# Shaping a minibinder against a Salipiger aldolase

The target is a putative 4-hydroxy-4-methyl-2-oxoglutarate aldolase from Salipiger. The site centers on a loop near the start of its chain and the helix that follows, with several other stretches close by. An 85-residue minibinder meets it with a beta sheet, loops and a helix.

Target sequence: MSEGFRIREYWTRAKTADVERGKTLPVSNISDVMSRRVGAPADLRPMHRGGQLSGPALTVSVRPGDNLMLHKALIMAQPGDVIVVDAGGALDNAIMGELMLARAVQSGVAGVVIWGAIRDAAGIAQQDTPVFASGVSHRGPYKDGPGEIGFPISLGSMVVNPGDLVVGDDDGILVLPREAAAEILDRADKKHASEERQLETTLKGAYDGAWIDEALHRLGCEFVS

Starting binder: GKYYTIKYGDFTIYIYPNKNKVSLRIEHETDDNVFFITVKKNESGEIKLTYQSEDVEVLMKKGKLTEEQLKEFIELAKKLFKELN

This is the structural model for those sequences.
Amino acid sequence: MSEGFRIREYWTRAKTADVERGKTLPVSNISDVMSRRVGAPADLRPMHRGGQLSGPALTVSVRPGDNLMLHKALIMAQPGDVIVVDAGGALDNAIMGELMLARAVQSGVAGVVIWGAIRDAAGIAQQDTPVFASGVSHRGPYKDGPGEIGFPISLGSMVVNPGDLVVGDDDGILVLPREAAAEILDRADKKHASEERQLETTLKGAYDGAWIDEALHRLGCEFVS
Amino acid sequence: GKYYTIKYGDFTIYIYPNKNKVSLRIEHETDDNVFFITVKKNESGEIKLTYQSEDVEVLMKKGKLTEEQLKEFIELAKKLFKELN
């Protein structure tokens, strides 16, 4: 048995209906209804031209600075997958560049998330395919393993199971458990609609801030004259 | 990526065309299992068809997919590959 050097070829994936809904909602609204306790490390930033990411996770763990398992994941990817790589957040060696991104695009993935470093940042910034990464390095990768594909990974405190719904925008990356995605998205939709109404009210100059002084008094704020 | 959608009984079929490849993502309305049928042409000109047989067998065991339906999905993938490539 090869612990830490394994490939699982089968997992249940988030349904297309949930994936499509994930494209329509701000990550911050989804995070709000998930109690703000789950989220990717803040250093995961979009490296592409911009836009939304949504799709089922193809989970990859690698030895920091190594991309052998990422090479294999690119062969395994199905259309609409989001490849999610736990490289431990290591920034010394890039594990993906423009050539590997081209392979990802050709495979039909919805995007790539690397908790780690990439290279060829200028070329990747011109791409529409979503790429999130923690940083940039010119130093190339090792190709020796070990790693895993299709098993649970962790991006900081955020656990990602294979097939879970991964969403992303300019505010970062978030994962929704596959089984709970529809219910979470229902709540996020209500939150988003409420914020749209509040924005409309504010733009008309009708914002009601009475709750502010109420909270300040309740929490013991001293108003000094 | 771009895809097209076909409704077929209790299934929704998502069609992903690409250069030298067509993939069908097949979802059942009442089951969580999703499987893919892919037809692709490699650099040597060889055309291959693959699908996840374990996911197919699970659906068949549950009575949610028949061998005839699988054959129809396979023929659809081949036809689409020929027409789009």

All structures and binding effects here are computational predictions, with no experimental measurements behind them. Each trial is compared with the parent sequence, the best design up to that point.

## The binder's sheet and the loop beside it

The first trial is Asn18Gln + Asp32Gln. The binder's Asn18, on strand 2, hydrogen bonds to the backbone of target Gln106, while its loop residue Asp32 forms a salt bridge with target Arg178. The variant is predicted to bind worse. Gln18 bonds to the backbone of both Gln106 and Ser107, but Gln32 only grazes its neighbors. Losing the salt bridge without a replacement may be the cost, though either mutation could contribute.

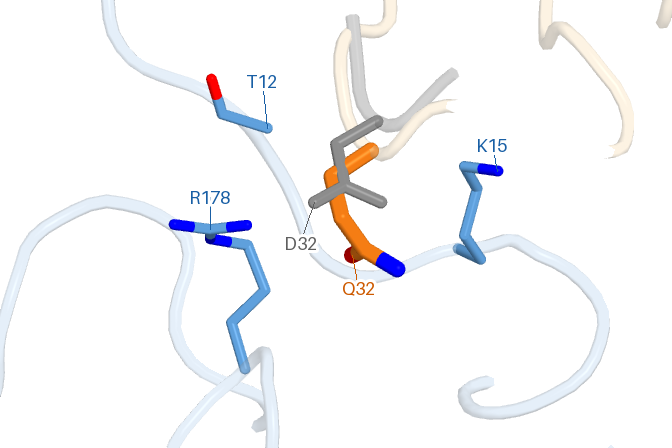
Asp32Gln near target Thr12, Lys15 and Arg178, with the old side chain gray, the new one orange and the target's residues blue. Here and below, any dashes link polar atoms that lie close in one sampled model; the text follows the consensus of the predictions, so the two can differ.

Next comes Asn18His + Arg25Ala. Asn18 has its bond to Gln106, and Arg25, on strand 3, hydrogen bonds to target Thr16 and the backbone of Ala14. This pair is predicted to diminish binding sharply, and no reliable bound arrangement emerges. Alanine cannot make arginine's side-chain bonds, a plausible cause, but His18 may share the blame.

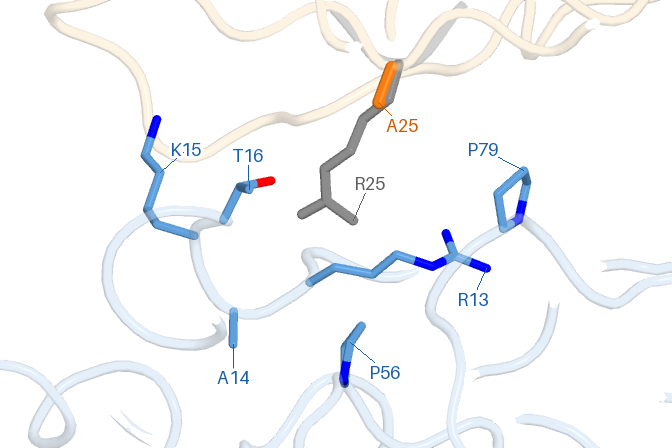
Arg25Ala among target Arg13, Ala14, Lys15, Thr16, Pro56 and Pro79.

Asn33Phe changes a binder loop residue that only brushes target Thr12. The mutation is predicted to be deleterious. Phe33 makes just a glancing contact with target Lys15, so the ring seems to find no surface to cover.

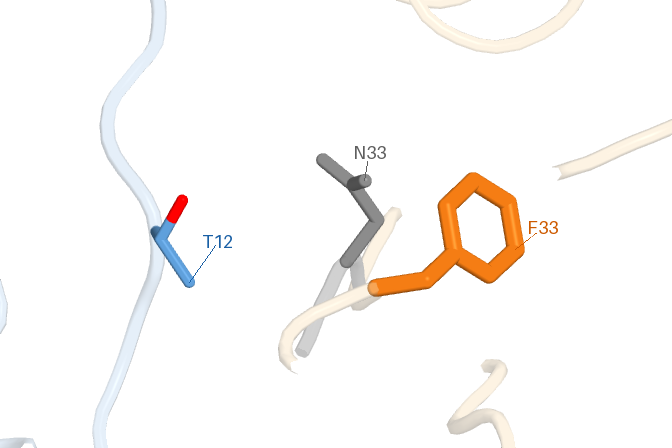
Asn33Phe beside target Thr12.

In Tyr14Asn + Lys21Glu, the binder's original tyrosine on strand 2 rests against target Thr16, and the lysine on strand 3 lightly touches Gln106 and Ser107. The result is predicted to bind far worse, and its position on the target becomes uncertain. Removing the aromatic ring could loosen the fit at Thr16, although the charge reversal may also matter.

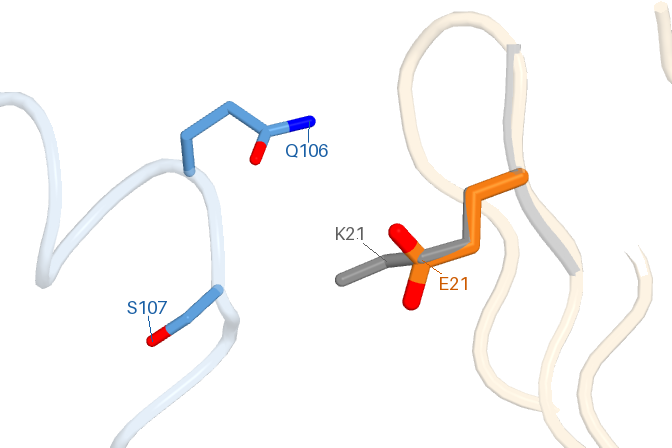
Lys21Glu near target Gln106 and Ser107, with the variant overlaid on the parent's pose.

Asn18Leu + Asp32Glu again replaces the binder residues that bond to target Gln106 and Arg178. Together they are predicted to boost binding. Leu18 trades the hydrogen bond for packing against target Gly108, while Glu32 keeps the salt bridge and also lies against Thr12. Glycine leaves backbone exposed, which a nonpolar side chain may cover well, but this trial cannot divide the credit. Both mutations enter the parent sequence.

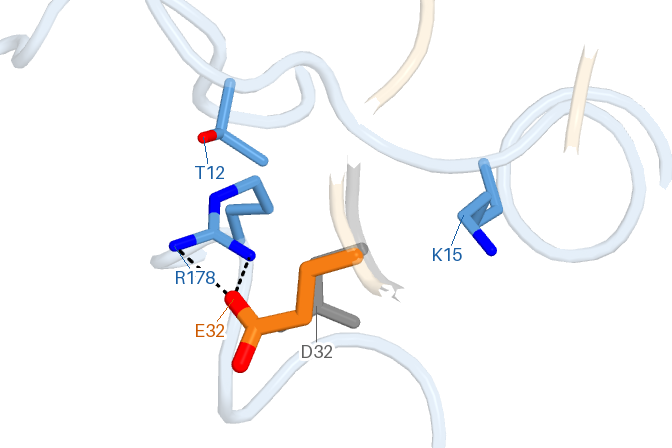
Asp32Glu with target Thr12, Lys15 and Arg178.

## Around target Gly108 and Tyr10

Leu18Lys + Glu54Gln alters the leucine against target Gly108 and a glutamate in the binder's first helix that leans on target Tyr10. Binding is predicted to worsen. Gln54 still meets Tyr10, whereas Lys18 leaves Gly108 and hydrogen bonds to the backbone of Val105. The lost nonpolar contact is the likelier cause, with the new bond apparently a poor substitute.

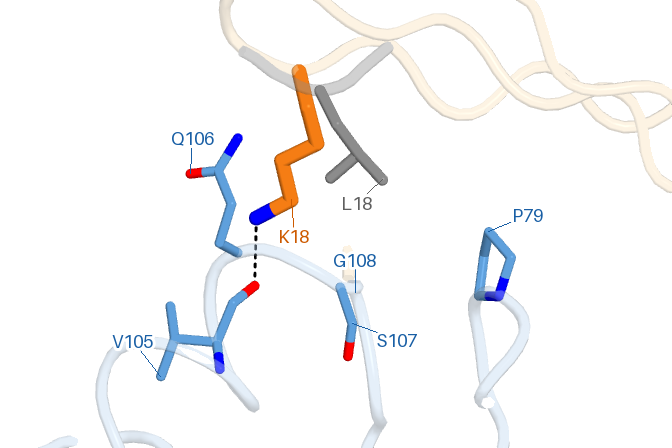
Leu18Lys near target Pro79, Val105, Gln106, Ser107 and Gly108.

Asp55Pro acts on the same binder helix, where Asp55 makes only faint contact with target Tyr10 in the current parent sequence. This one is predicted to be beneficial. Pro55 settles against the tyrosine. Proline rings often pair well with aromatic faces, and the stiffer backbone may also help hold the contact. Pro55 is carried forward.

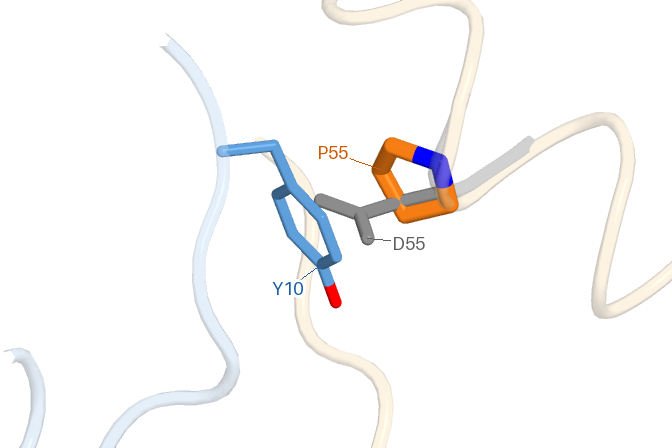
Asp55Pro next to target Tyr10.

One position earlier, Glu54Met replaces the binder's glutamate that lies against target Tyr10. The change is predicted to be neutral. Met54 keeps that contact, and the backbone of binder Val34 gains a hydrogen bond to Tyr10, with no net benefit. The glutamate's charge appears unimportant here, and the parent sequence stays as it is.

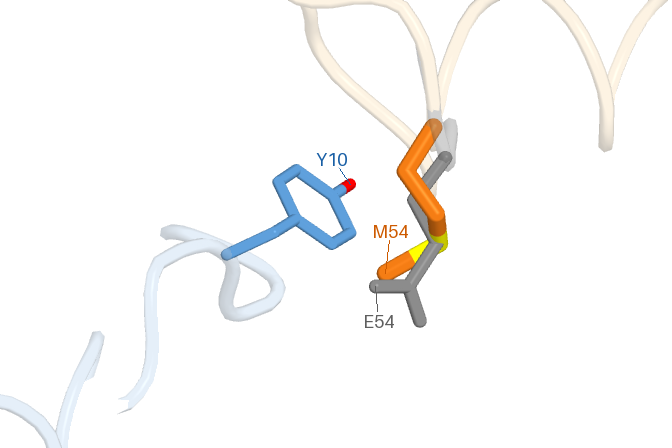
Glu54Met next to target Tyr10.

## Facing target Thr12 through Thr16

Glu32Asp restores the binder's original residue where Glu32 contacts target Thr12 and pairs with Arg178. It is predicted to bind about as well as the parent sequence. Asp32 preserves both interactions and also nestles against Arg178, so either length of acid seems to serve. This suggests that Leu18 supplied most of the earlier gain from Asn18Leu + Asp32Glu. Glu32 is retained.

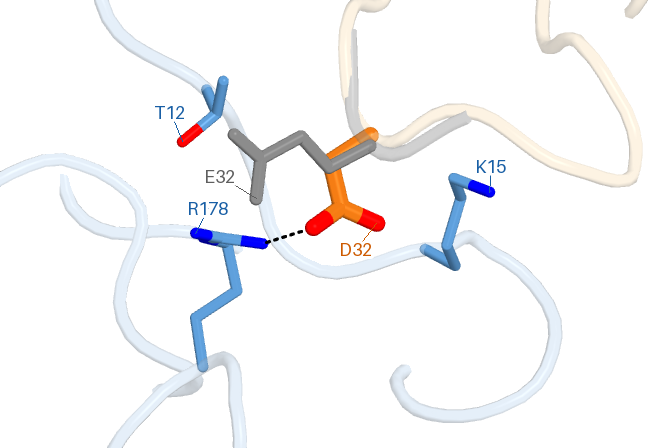
Glu32Asp with target Thr12, Lys15 and Arg178.

Tyr14Glu + Arg25Phe changes the binder's ring against target Thr16 and the arginine that bonds to Ala14 and Thr16. The combination is predicted to diminish binding. Glu14 still touches Thr16 and adds a hydrogen bond to it, while Phe25 turns to Arg13. Binder Val34 also gains contacts with Arg13 and Tyr10. These additions apparently cannot replace the arginine's bonds, the tyrosine's ring, or both.

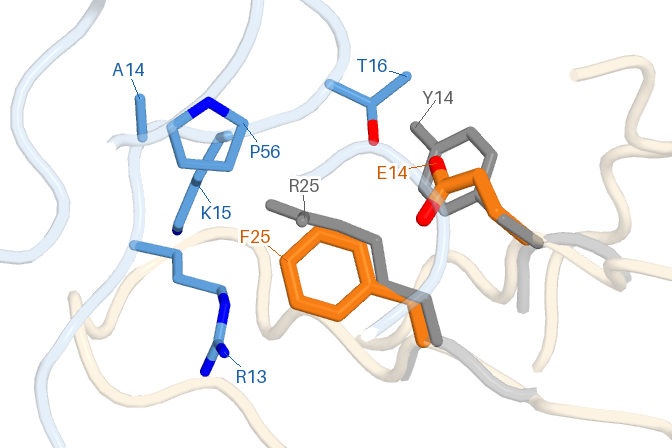
Arg25Phe and Tyr14Glu around target Arg13, Ala14, Lys15, Thr16 and Pro56.

Arg25His + Glu27Asp shortens neighboring side chains on binder strand 3. Arg25 bonds to target Ala14 and Thr16, and Glu27 lies along Lys15 while hydrogen bonding to the backbone and side chain of Thr16. The pair is predicted to be deleterious. His25 hardly reaches Thr16, Asp27 gives up its Thr16 bonds for a salt bridge with Lys15, and binder Val34 loses its contact with that lysine. Reach probably matters here, since a new charge pair does not make up for the missing bonds.

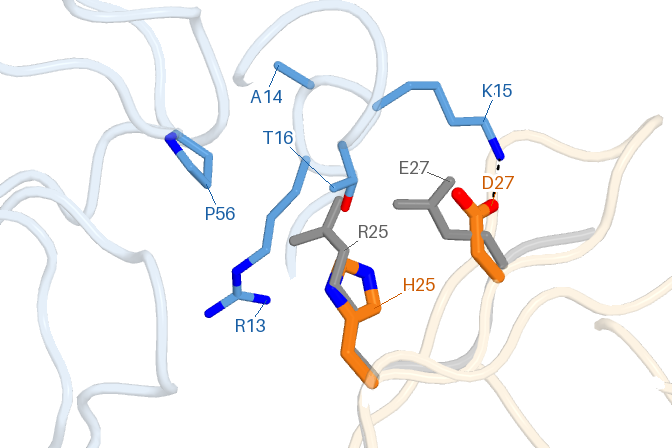
Glu27Asp and Arg25His around target Arg13, Ala14, Lys15, Thr16 and Pro56.

Phe36Glu swaps a residue on binder strand 4 whose ring sits against target Arg13, Gln78 and Pro79. The variant is predicted to bind much worse. Glu36 forms a salt bridge with Arg13 and still touches Gln78, but loses Pro79. Near target Tyr10, binder Val34 and Gln52 gain contacts while Asn33 loses a hydrogen bond. The likely problem is that a charged group cannot reproduce the ring's broad nonpolar fit.

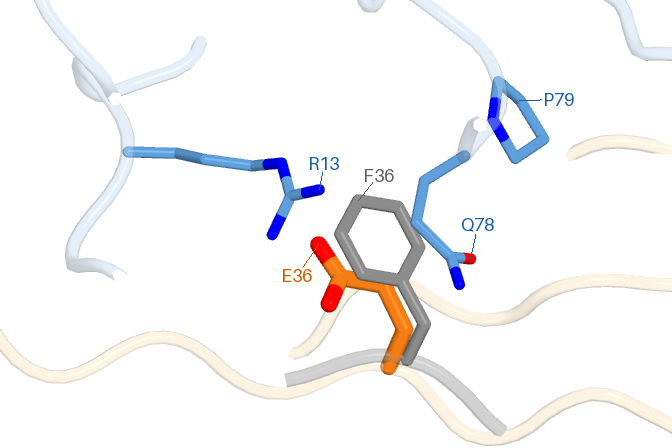
Phe36Glu among target Arg13, Gln78 and Pro79.

Glu27His + Gln52Glu changes the binder's glutamate at target Lys15 and Thr16, along with a loop glutamine that skims Glu9, Tyr10 and Arg13. A large drop in binding is predicted. His27 finds no lasting contact, and Glu52 remains peripheral. Binder His28 and Asp31 lose their backbone hydrogen bonds to Lys15, and Val34 leaves that lysine, though it gains a bond to Tyr10. Glu27 may therefore help seat this whole stretch, but its effect is not separated from that of Glu52.

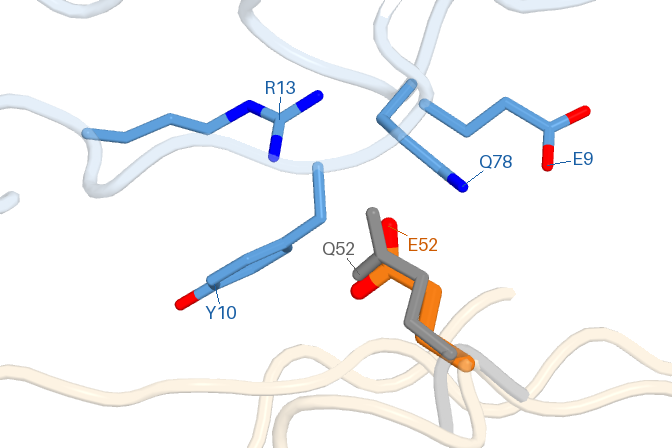
Gln52Glu near target Glu9, Tyr10, Arg13 and Gln78.

## The rim and the patch at target Gln78

Glu32Tyr puts an aromatic ring where the binder's glutamate touches target Thr12 and forms a salt bridge with Arg178. Binding is predicted to be essentially unchanged. Tyr32 spreads across Thr12, Lys15, Arg178 and Glu179, and its backbone hydrogen bonds to that of Arg13. Binder Glu29, Asn33 and Gln52 also gain contacts, while Val34 loses Lys15. Wider packing seems to compensate for the salt bridge without surpassing it, so Glu32 stays.

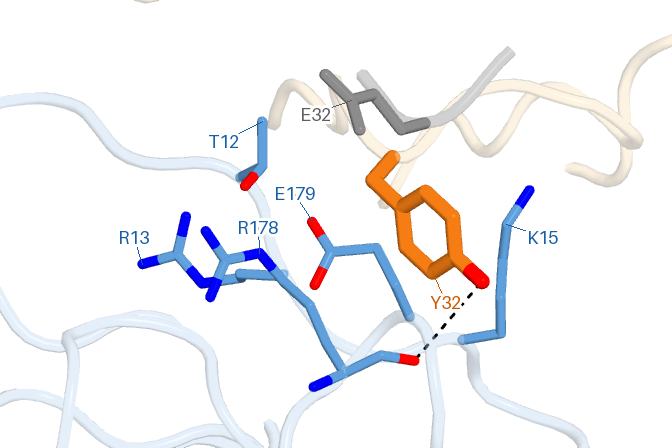
Glu32Tyr with target Thr12, Arg13, Lys15, Arg178 and Glu179.

In Thr38Asn + Lys78Glu, the binder's Thr38 on strand 4 just grazes target Gln78, and its own Lys78, in the second helix, has no stable contact with the target. The pair is predicted to be neutral and is not kept. Asn38 hydrogen bonds to target Gln78, while binder Glu78 stays out of contact. A bond at the rim may be worth little because water can satisfy the same groups.

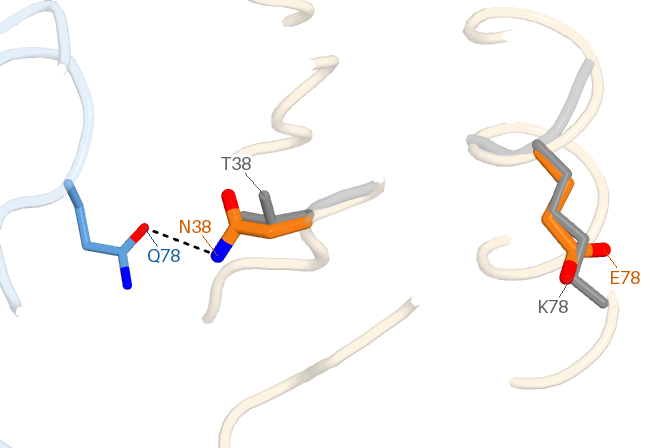
Thr38Asn and Lys78Glu on the binder, shown with target Gln78.

Lys19Leu + Glu54Ala replaces a binder loop lysine that brushes target Gln106 and the glutamate beside Tyr10. The variant is predicted to bind much like the parent sequence, which remains in place. Leu19 is just as marginal, Ala54 still touches Tyr10, and the backbone of binder Val34 gains a bond to that tyrosine. With both alanine and methionine tolerated, position 54 appears undemanding.

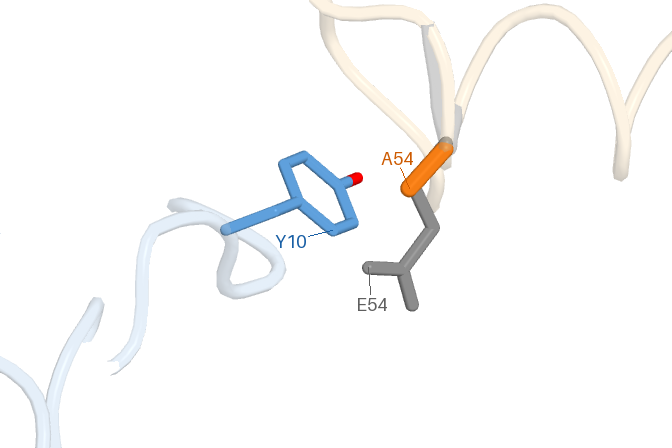
Glu54Ala next to target Tyr10.

Phe36Asp puts a short acid in place of the binder's ring against target Arg13, Gln78 and Pro79. It is predicted to diminish binding. Asp36 forms a salt bridge with Arg13 and touches Gln78, but the Pro79 contact disappears, as does binder Arg25's hydrogen bond to Thr16. Once again, charge seems a poor exchange for aromatic packing. The contacts do not explain why aspartate costs less than glutamate.

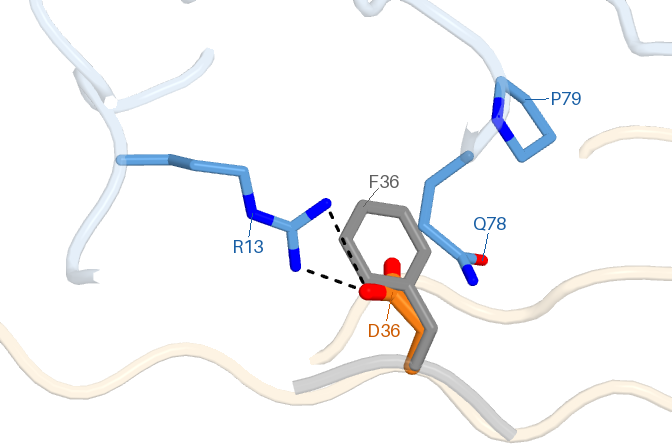
Phe36Asp among target Arg13, Gln78 and Pro79.

## What this target wants from a binder

The best design carries Asn18Leu + Asp32Glu + Asp55Pro. It is predicted to bind far better than the starting binder, and its interface is modelled with confidence.

Final binder: GKYYTIKYGDFTIYIYPLKNKVSLRIEHETDENVFFITVKKNESGEIKLTYQSEPVEVLMKKGKLTEEQLKEFIELAKKLFKELN

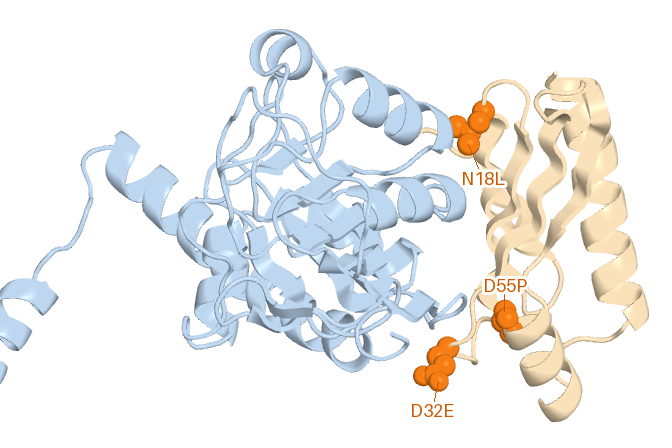
The final complex, with the target pale blue, the binder pale orange and the side chains that differ from the start as orange spheres.

The predictions favor long polar side chains facing target Ala14 through Thr16. Binder Arg25 and Glu27 supply hydrogen bonds there, with Tyr14 resting alongside and the backbone of His28 and Asp31 holding Lys15. Every variant that replaces Tyr14, Arg25 or Glu27 is predicted to bind worse, although each carries a second mutation.

Around that center, the predictions favor nonpolar packing: Phe36 across target Arg13, Gln78 and Pro79, Pro55 against Tyr10, and probably Leu18 over Gly108. Binder Tyr16 and Ser23 also contact Pro79, and Tyr3 bonds to Glu20, but these positions are untested. Position 32 accepts either acid for a salt bridge with Arg178, or a tyrosine that covers more surface, and position 54 is permissive.

The changes to avoid, by these predictions, are an acid at binder position 36, a phenylalanine at 33, shorter side chains at 25 and 27, and probably a lysine at 18. On this surface, a new salt bridge or hydrogen bond is not expected to repay the loss of a side chain that already fits.